User: The target is a DNA-binding domain-containing protein from Stappiaceae.

Target sequence: MESTRTPTEQSRLSPSSDHFTAYDAAHFSTYMQLLTFASDHASIDEMAQAVFGIDPATDPAHARQMVEAHLKRANWLLASGYKELFREAV

Starting nanobody, numbered sequentially: EVQLQESGGGLVQAGGSLRLSCAASGRTFDILIMGWFRQAPGKEREFVAEIDWSDGSTYYADSVKGRFTISRDNAKNTVYLQMNSLKPEDTAVYYCAALTIFNGFTLYWGQGTQVTVSS

Modelled complex:
Amino acid sequence: MESTRTPTEQSRLSPSSDHFTAYDAAHFSTYMQLLTFASDHASIDEMAQAVFGIDPATDPAHARQMVEAHLKRANWLLASGYKELFREAV
Amino acid sequence: EVQLQESGGGLVQAGGSLRLSCAASGRTFDILIMGWFRQAPGKEREFVAEIDWSDGSTYYADSVKGRFTISRDNAKNTVYLQMNSLKPEDTAVYYCAALTIFNGFTLYWGQGTQVTVSS
Repeated sequence: MESTRTPTEQSRLSPSSDHFTAYDAAHFSTYMQLLTFASDHASIDEMAQAVFGIDPATDPAHARQMVEAHLKRANWLLASGYKELFREAV
Repeated sequence: EVQLQESGGGLVQAGGSLRLSCAASGRTFDILIMGWFRQAPGKEREFVAEIDWSDGSTYYADSVKGRFTISRDNAKNTVYLQMNSLKPEDTAVYYCAALTIFNGFTLYWGQGTQVTVSS
């Protein structure tokens, strides 16, 4: 059965910039949920449904794109991005 | 929860030196980075220096680079700020800070220690 989504809302990808952004601040919990699911060996499809509410059977490319983009951002935050967060903590 | 306790502040003449200490206790396992900020009267709090908990790398604000050195004693969960060639514009309350990761990024602050540099 077809699921509803708004393309503009669902197409908004996490930023790929080299520094911490307002989008990142608003999506801390999203990043942490994704990292937790990934450490528990959840599939891309499971994460898309649980975190973003995207039905992977209806739109598998969108589901994958959303999860992979946000996971990539979350991993950058863990590897180095937290330093930017710290320096801007005023 | 992480608790931070600063010490070492005081009054010093321009050109002098002070060493600040910050002891971390509690859930220190989750610390990613520790460092120092300062707030002068009538100004916003500003970044001074940081030390990464995993690889020991450091980073400094331009205004203190070459004069201040941040370091860590791994055995004591303590960071230090060696402040040399102090200037009156370094006068501020200095705050220790720690960024942790547990159920999100969480930032902890110490109570602050006063540093006053007289001309």

Advisor: All structures and binding effects here are model predictions, with nothing measured.

User: The first step is Leu99Met + Ile101Arg + Gly104Leu, in the binder's CDR3 loop. What happens?

Advisor: Leu99 rests against the target's Tyr82, Leu85 and Phe86, Ile101 grazes its Leu78, and Gly104 has no lasting contact. Predicted affinity increases, making this the baseline. Met99 gives up target Leu85 and Arg101 makes only faint contact, while Leu104 reaches target Phe28, Leu77, Tyr82 and Leu85. Covering that hydrophobic patch plausibly helps, though no single edit can be credited.

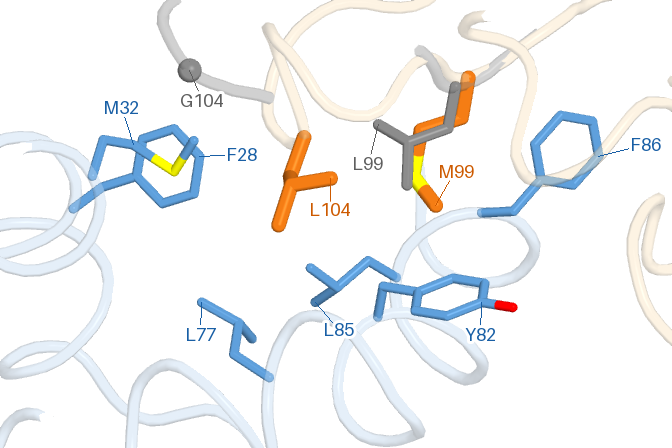
Leu99Met and Gly104Leu, with old side chains gray, new ones orange, and target residues including Phe28, Tyr82 and Leu85 blue. Each close-up shows one of several predicted models, with close polar atoms joined by dashes; the description keeps to bonds found in a majority of the models.

User: What about Glu50Met, in CDR2?

Advisor: Glu50 touches target Phe86 and forms a salt bridge with Arg87. The variant comes out behind in the prediction. Methionine lies against target Lys83, Phe86 and Arg87, but the added packing apparently cannot replace the charge pair.

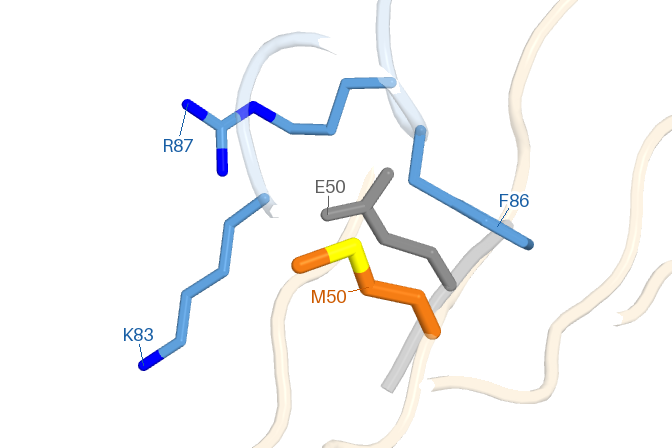
Glu50Met beside target Lys83, Phe86 and Arg87.

User: And Phe102Tyr, in CDR3?

Advisor: Phe102 only brushes target Phe28. Predicted affinity is essentially unchanged, so the baseline stays. Tyrosine meets target Met32, a contact that seems to add little.

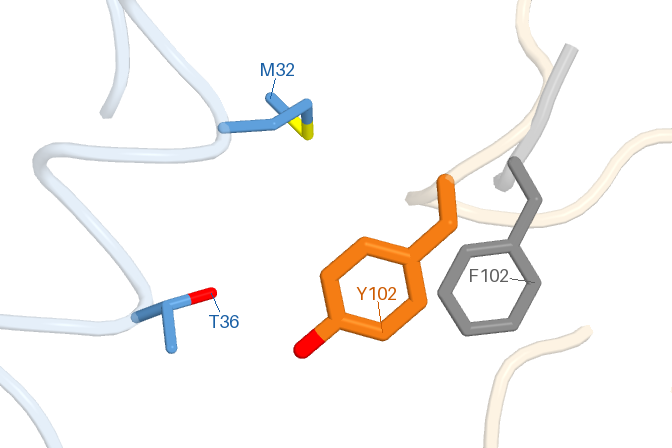
Phe102Tyr with target Met32 and Thr36.

User: How does Glu50Thr fare?

Advisor: This replaces the glutamate that contacts target Phe86 and pairs with Arg87. It is predicted to diminish binding. Threonine keeps the Phe86 contact but, like methionine, lacks the salt bridge, suggesting that the charge matters.

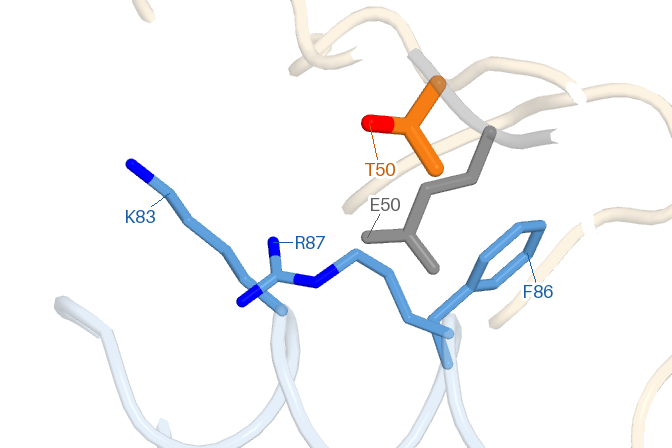
Glu50Thr near target Lys83, Phe86 and Arg87.

User: What does Ile33Val + Leu107Arg do?

Advisor: Ile33, in CDR1, touches target Tyr82, Lys83 and Phe86, while Leu107, in CDR3, touches target Phe86 and Ala89. The pair is predicted to boost binding and joins the baseline. Val33 keeps Tyr82 and Phe86. Arg107 lies along target Phe86 and Glu88 and hydrogen-bonds to their backbone. Arginine may suit this spot because a target helix ends here, and such ends expose carbonyl oxygens, though this step does not separate the two edits.

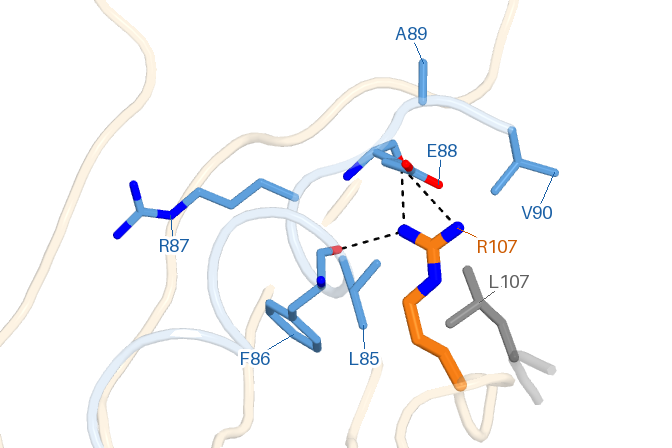
Leu107Arg along target residues Leu85 to Val90.

User: Next is Phe102Tyr + Arg107Gly. What follows?

Advisor: Phe102 skims target Phe28 and Met32, and Arg107 holds the target backbone at Phe86 and Glu88. Predicted affinity decreases sharply. The binder cannot be placed reliably, so its new contacts are unknown. Since Phe102Tyr alone is neutral on the earlier baseline, losing arginine is the likelier cause.

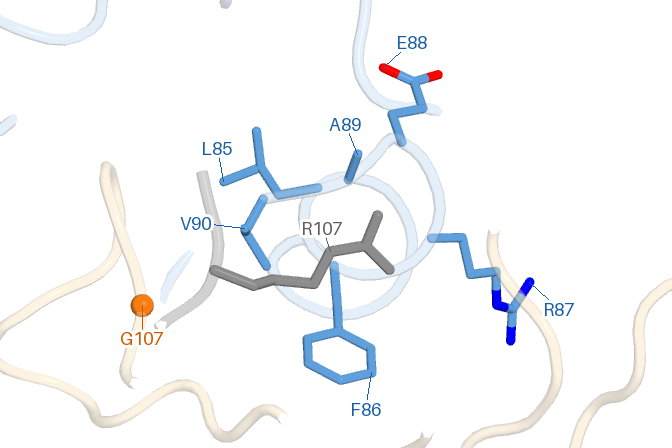
Arg107Gly with target residues Leu85 to Val90.

User: And Arg107Glu?

Advisor: Arginine donates hydrogen bonds to the backbone of target Phe86 and Glu88. Glutamate comes out far behind in the prediction. It touches target Ala89 instead, and the binder shifts. A carboxylate cannot donate those bonds and may also be repelled by target Glu88.

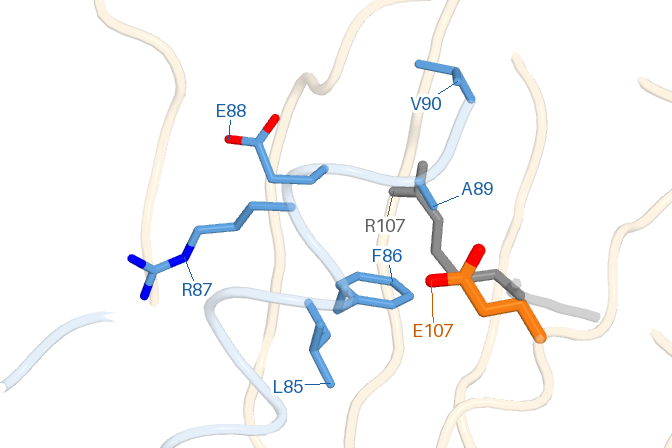
Arg107Glu near target Phe86, Glu88 and Ala89.

User: What about Arg107Lys?

Advisor: Besides bonding to their backbone, arginine rests against target Phe86 and Glu88. The edit is predicted to diminish binding greatly. Lysine retains hydrogen bonds to both but loses the packing against Glu88, and binder Glu44 parts from target Ala89 and Val90. Positive charge alone seems insufficient. Arginine's broad, flat tip may fit better, though the contacts only partly explain so large a drop.

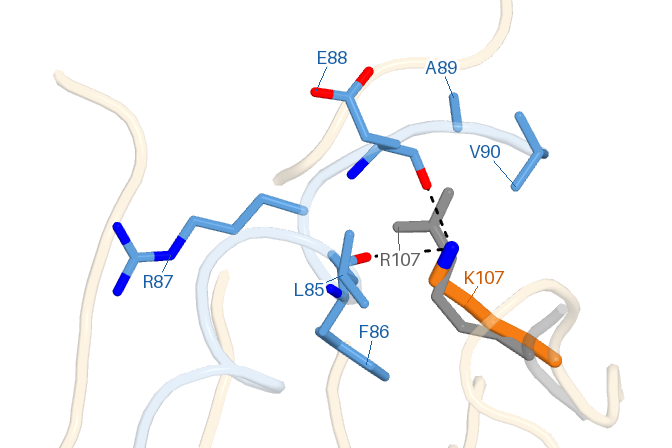
Arg107Lys beside target Phe86 and Glu88.

User: How does Phe105Ala, in CDR3, compare?

Advisor: Phe105 sits against target Phe20, Ala25 and Phe28. With alanine, predicted affinity decreases. Only the Phe28 contact remains, so the methyl group is probably too small to cover this nonpolar patch.

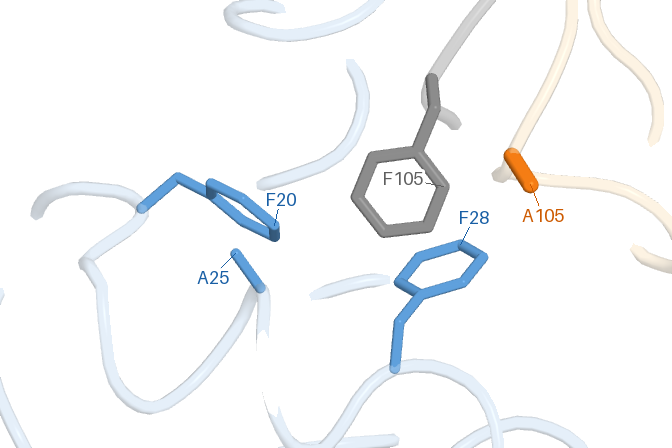
Phe105Ala with target Phe20, Ala25 and Phe28.

User: And Ala98Gly, in the same loop?

Advisor: Ala98 makes glancing contact with target Phe86. The variant comes out level in the prediction and is not kept. Glycine's contact is just as faint, suggesting that the methyl group contributes little.

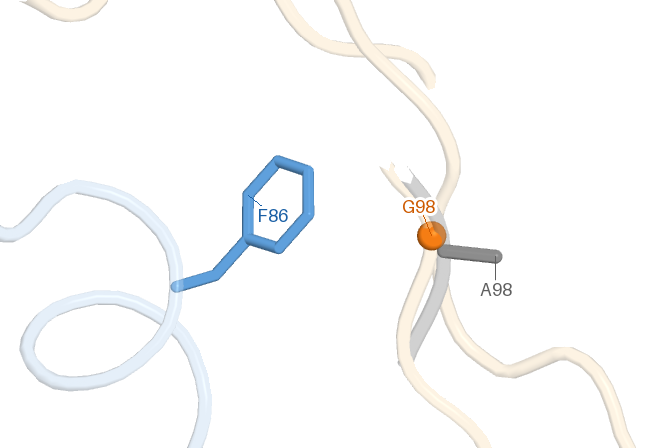
Ala98Gly near target Phe86.

User: What happens with Val33Ile + Leu104Ile?

Advisor: Val33 contacts target Tyr82 and Phe86, and Leu104 contacts target Phe28 and Tyr82. This step falls behind the baseline in the prediction. Both isoleucines keep those partners, and Ile104 adds target Leu85, but binder Leu32 and Arg101 lose their packing against target Leu78. The altered shapes may nudge the loops, with neither edit clearly responsible.

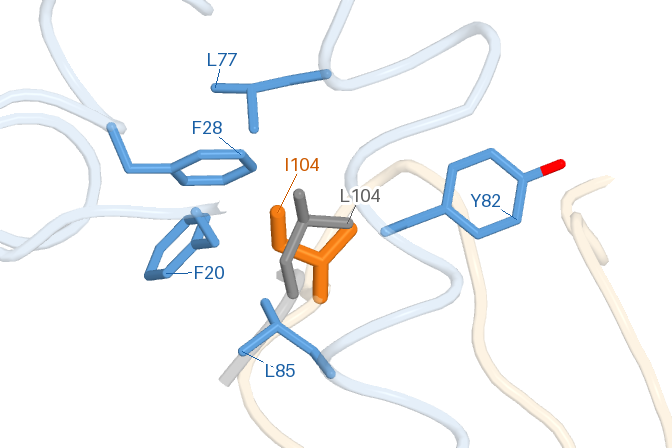
Leu104Ile among target Phe28, Tyr82 and Leu85.

User: And with Val33Ile + Glu50Asp?

Advisor: Val33 meets target Tyr82 and Phe86, while Glu50 touches Phe86 and pairs with target Arg87. Predicted affinity decreases. The new residues preserve all of these contacts, including the salt bridge, but binder Leu32, Phe47 and Met99 lose target Leu78, Phe86 and Tyr82, respectively. The shorter acid may disturb the packing, or the cost may lie with Val33Ile, which the previous step shares.

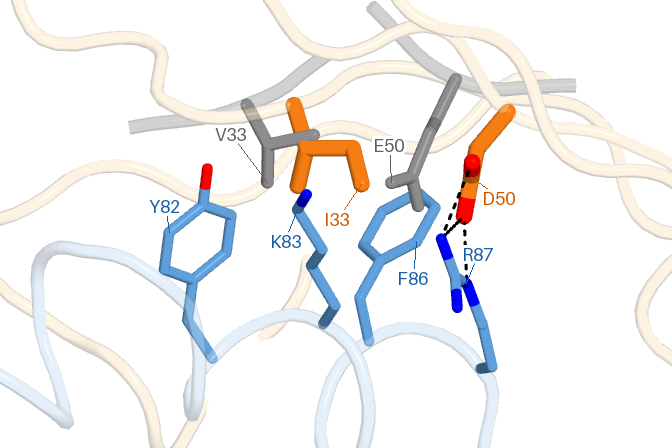
Glu50Asp and Val33Ile with target Tyr82, Phe86 and Arg87.

User: What does Phe105Asp do?

Advisor: The Phe105 ring spans target Phe20, Ala25 and Phe28. The edit is predicted to diminish binding. Like alanine, aspartate reaches only Phe28, which again points to a need for hydrophobic bulk.

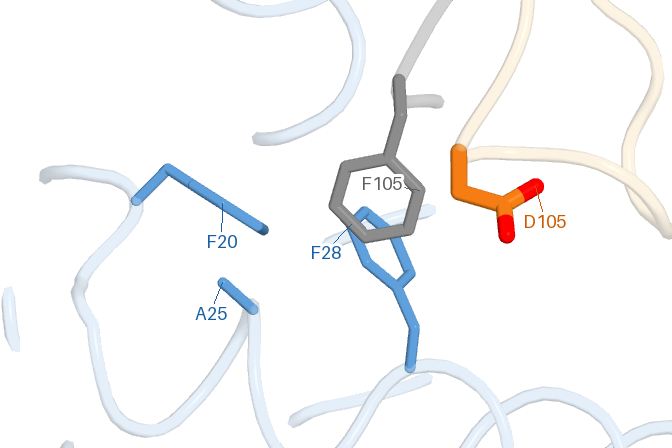
Phe105Asp beside target Phe20, Ala25 and Phe28.

User: How about Arg101Ile + Phe102Asp + Arg107Pro?

Advisor: Arg101 leans on target Leu78, Phe102 grazes target Phe28 and Met32, and Arg107 bonds to the target backbone. The combination comes out far behind in the prediction. Ile101 keeps Leu78, Asp102 finds no stable partner, and Pro107 touches target Ala89 without the hydrogen bonds. Given the other replacements of Arg107, its loss could suffice, although the accompanying edits may contribute.

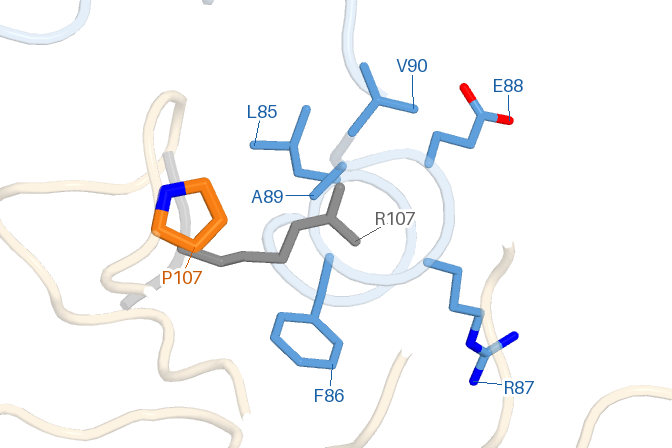
Arg107Pro near target Phe86, Glu88 and Ala89.

User: And Tyr59Asp, in CDR2?

Advisor: Tyr59 lies against target Arg87. Predicted affinity increases, and the edit enters the baseline. Aspartate keeps the contact and adds a salt bridge, so Arg87 now pairs with both Glu50 and Asp59 of the binder. That attraction probably outweighs binder Phe47 losing touch with target Phe86.

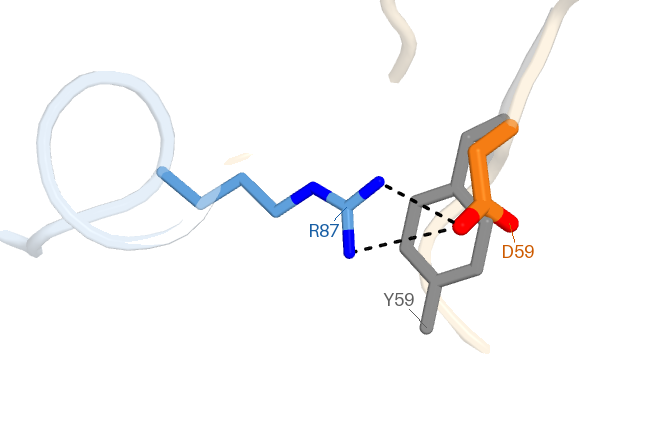
Tyr59Asp beside target Arg87.

User: What comes of Trp53Leu + Ser54Ile + Thr100Ser?

Advisor: Trp53 and Ser54 in CDR2 and Thr100 in CDR3 all lack consistent contact with the target. Predicted affinity decreases steeply. Of the new residues, only Ile54 even brushes the target, at Tyr82. Elsewhere, some contacts form, while binder Leu32 loses target Leu78 and binder Glu44 loses target Ala89 and Val90. A change in loop shape is possible, but the contacts do not clearly explain the result.

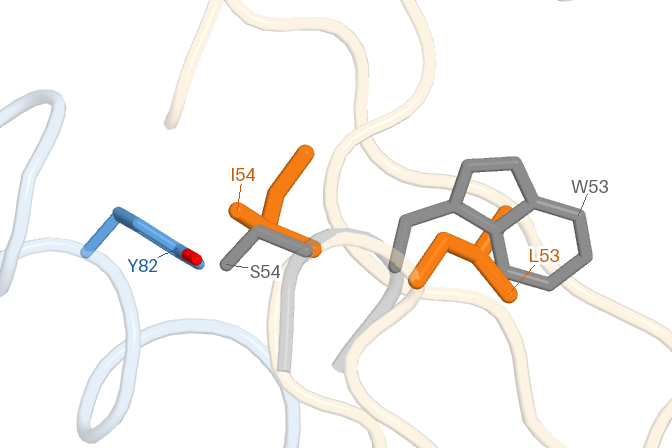
Ser54Ile and Trp53Leu near target Tyr82, with the old binder overlaid on the new pose.

User: And Leu32Trp + Gly35Leu + Ala97Ile?

Advisor: In CDR1, Leu32 contacts target Leu78 and Tyr82, and Gly35 skims target Phe86, which Ala97 of CDR3 also touches. The step is predicted to diminish binding severely, and no dependable binding arrangement emerges. All three residues grow, so crowding, particularly around Phe86, is a reasonable guess.

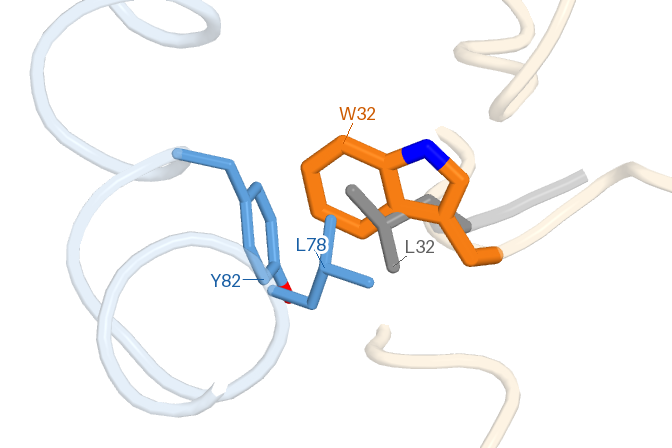
Leu32Trp near target Leu78 and Tyr82, with the variant overlaid on the earlier design's pose.

User: Which design is best overall?

Advisor: The baseline carrying Ile33Val + Tyr59Asp + Leu99Met + Ile101Arg + Gly104Leu + Leu107Arg comes out far ahead of the start in the prediction, with moderate confidence in its modelled interface.

Final sequence: EVQLQESGGGLVQAGGSLRLSCAASGRTFDILVMGWFRQAPGKEREFVAEIDWSDGSTDYADSVKGRFTISRDNAKNTVYLQMNSLKPEDTAVYYCAAMTRFNLFTRYWGQGTQVTVSS

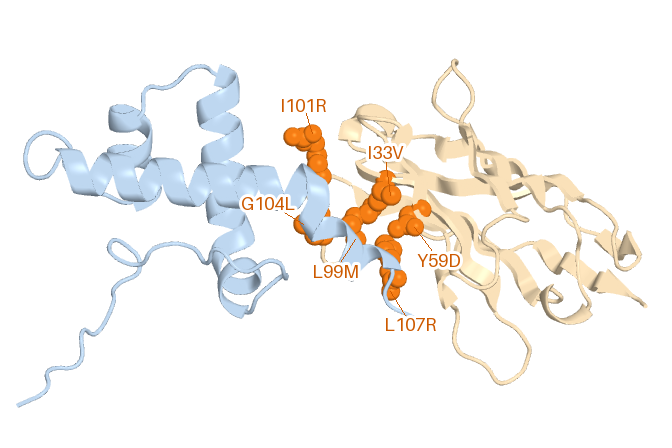
The final complex, with the target pale blue, the binder pale orange, and side chains that differ from the start as orange spheres.

User: What does this target want from a binder?

Advisor: The predictions favor hydrophobic cover for target Tyr82, Leu85 and Phe86, supplied by binder Leu32, Val33, Phe37, Ala97, Met99 and Leu104, and a large nonpolar side chain at binder position 105 for target Phe20, Ala25 and Phe28. They also favor acids around target Arg87, namely binder Glu50 and Asp59. The strongest preference is for arginine at binder position 107, bonding to the backbone where the target helix ends.

They argue against replacing that arginine, even with lysine, removing the charge at 50, or putting a small or acidic residue at 105. Enlarging binder positions 32, 35 and 97 together is also disfavored, as is the combined change at 53, 54 and 100, even though those residues scarcely meet the target.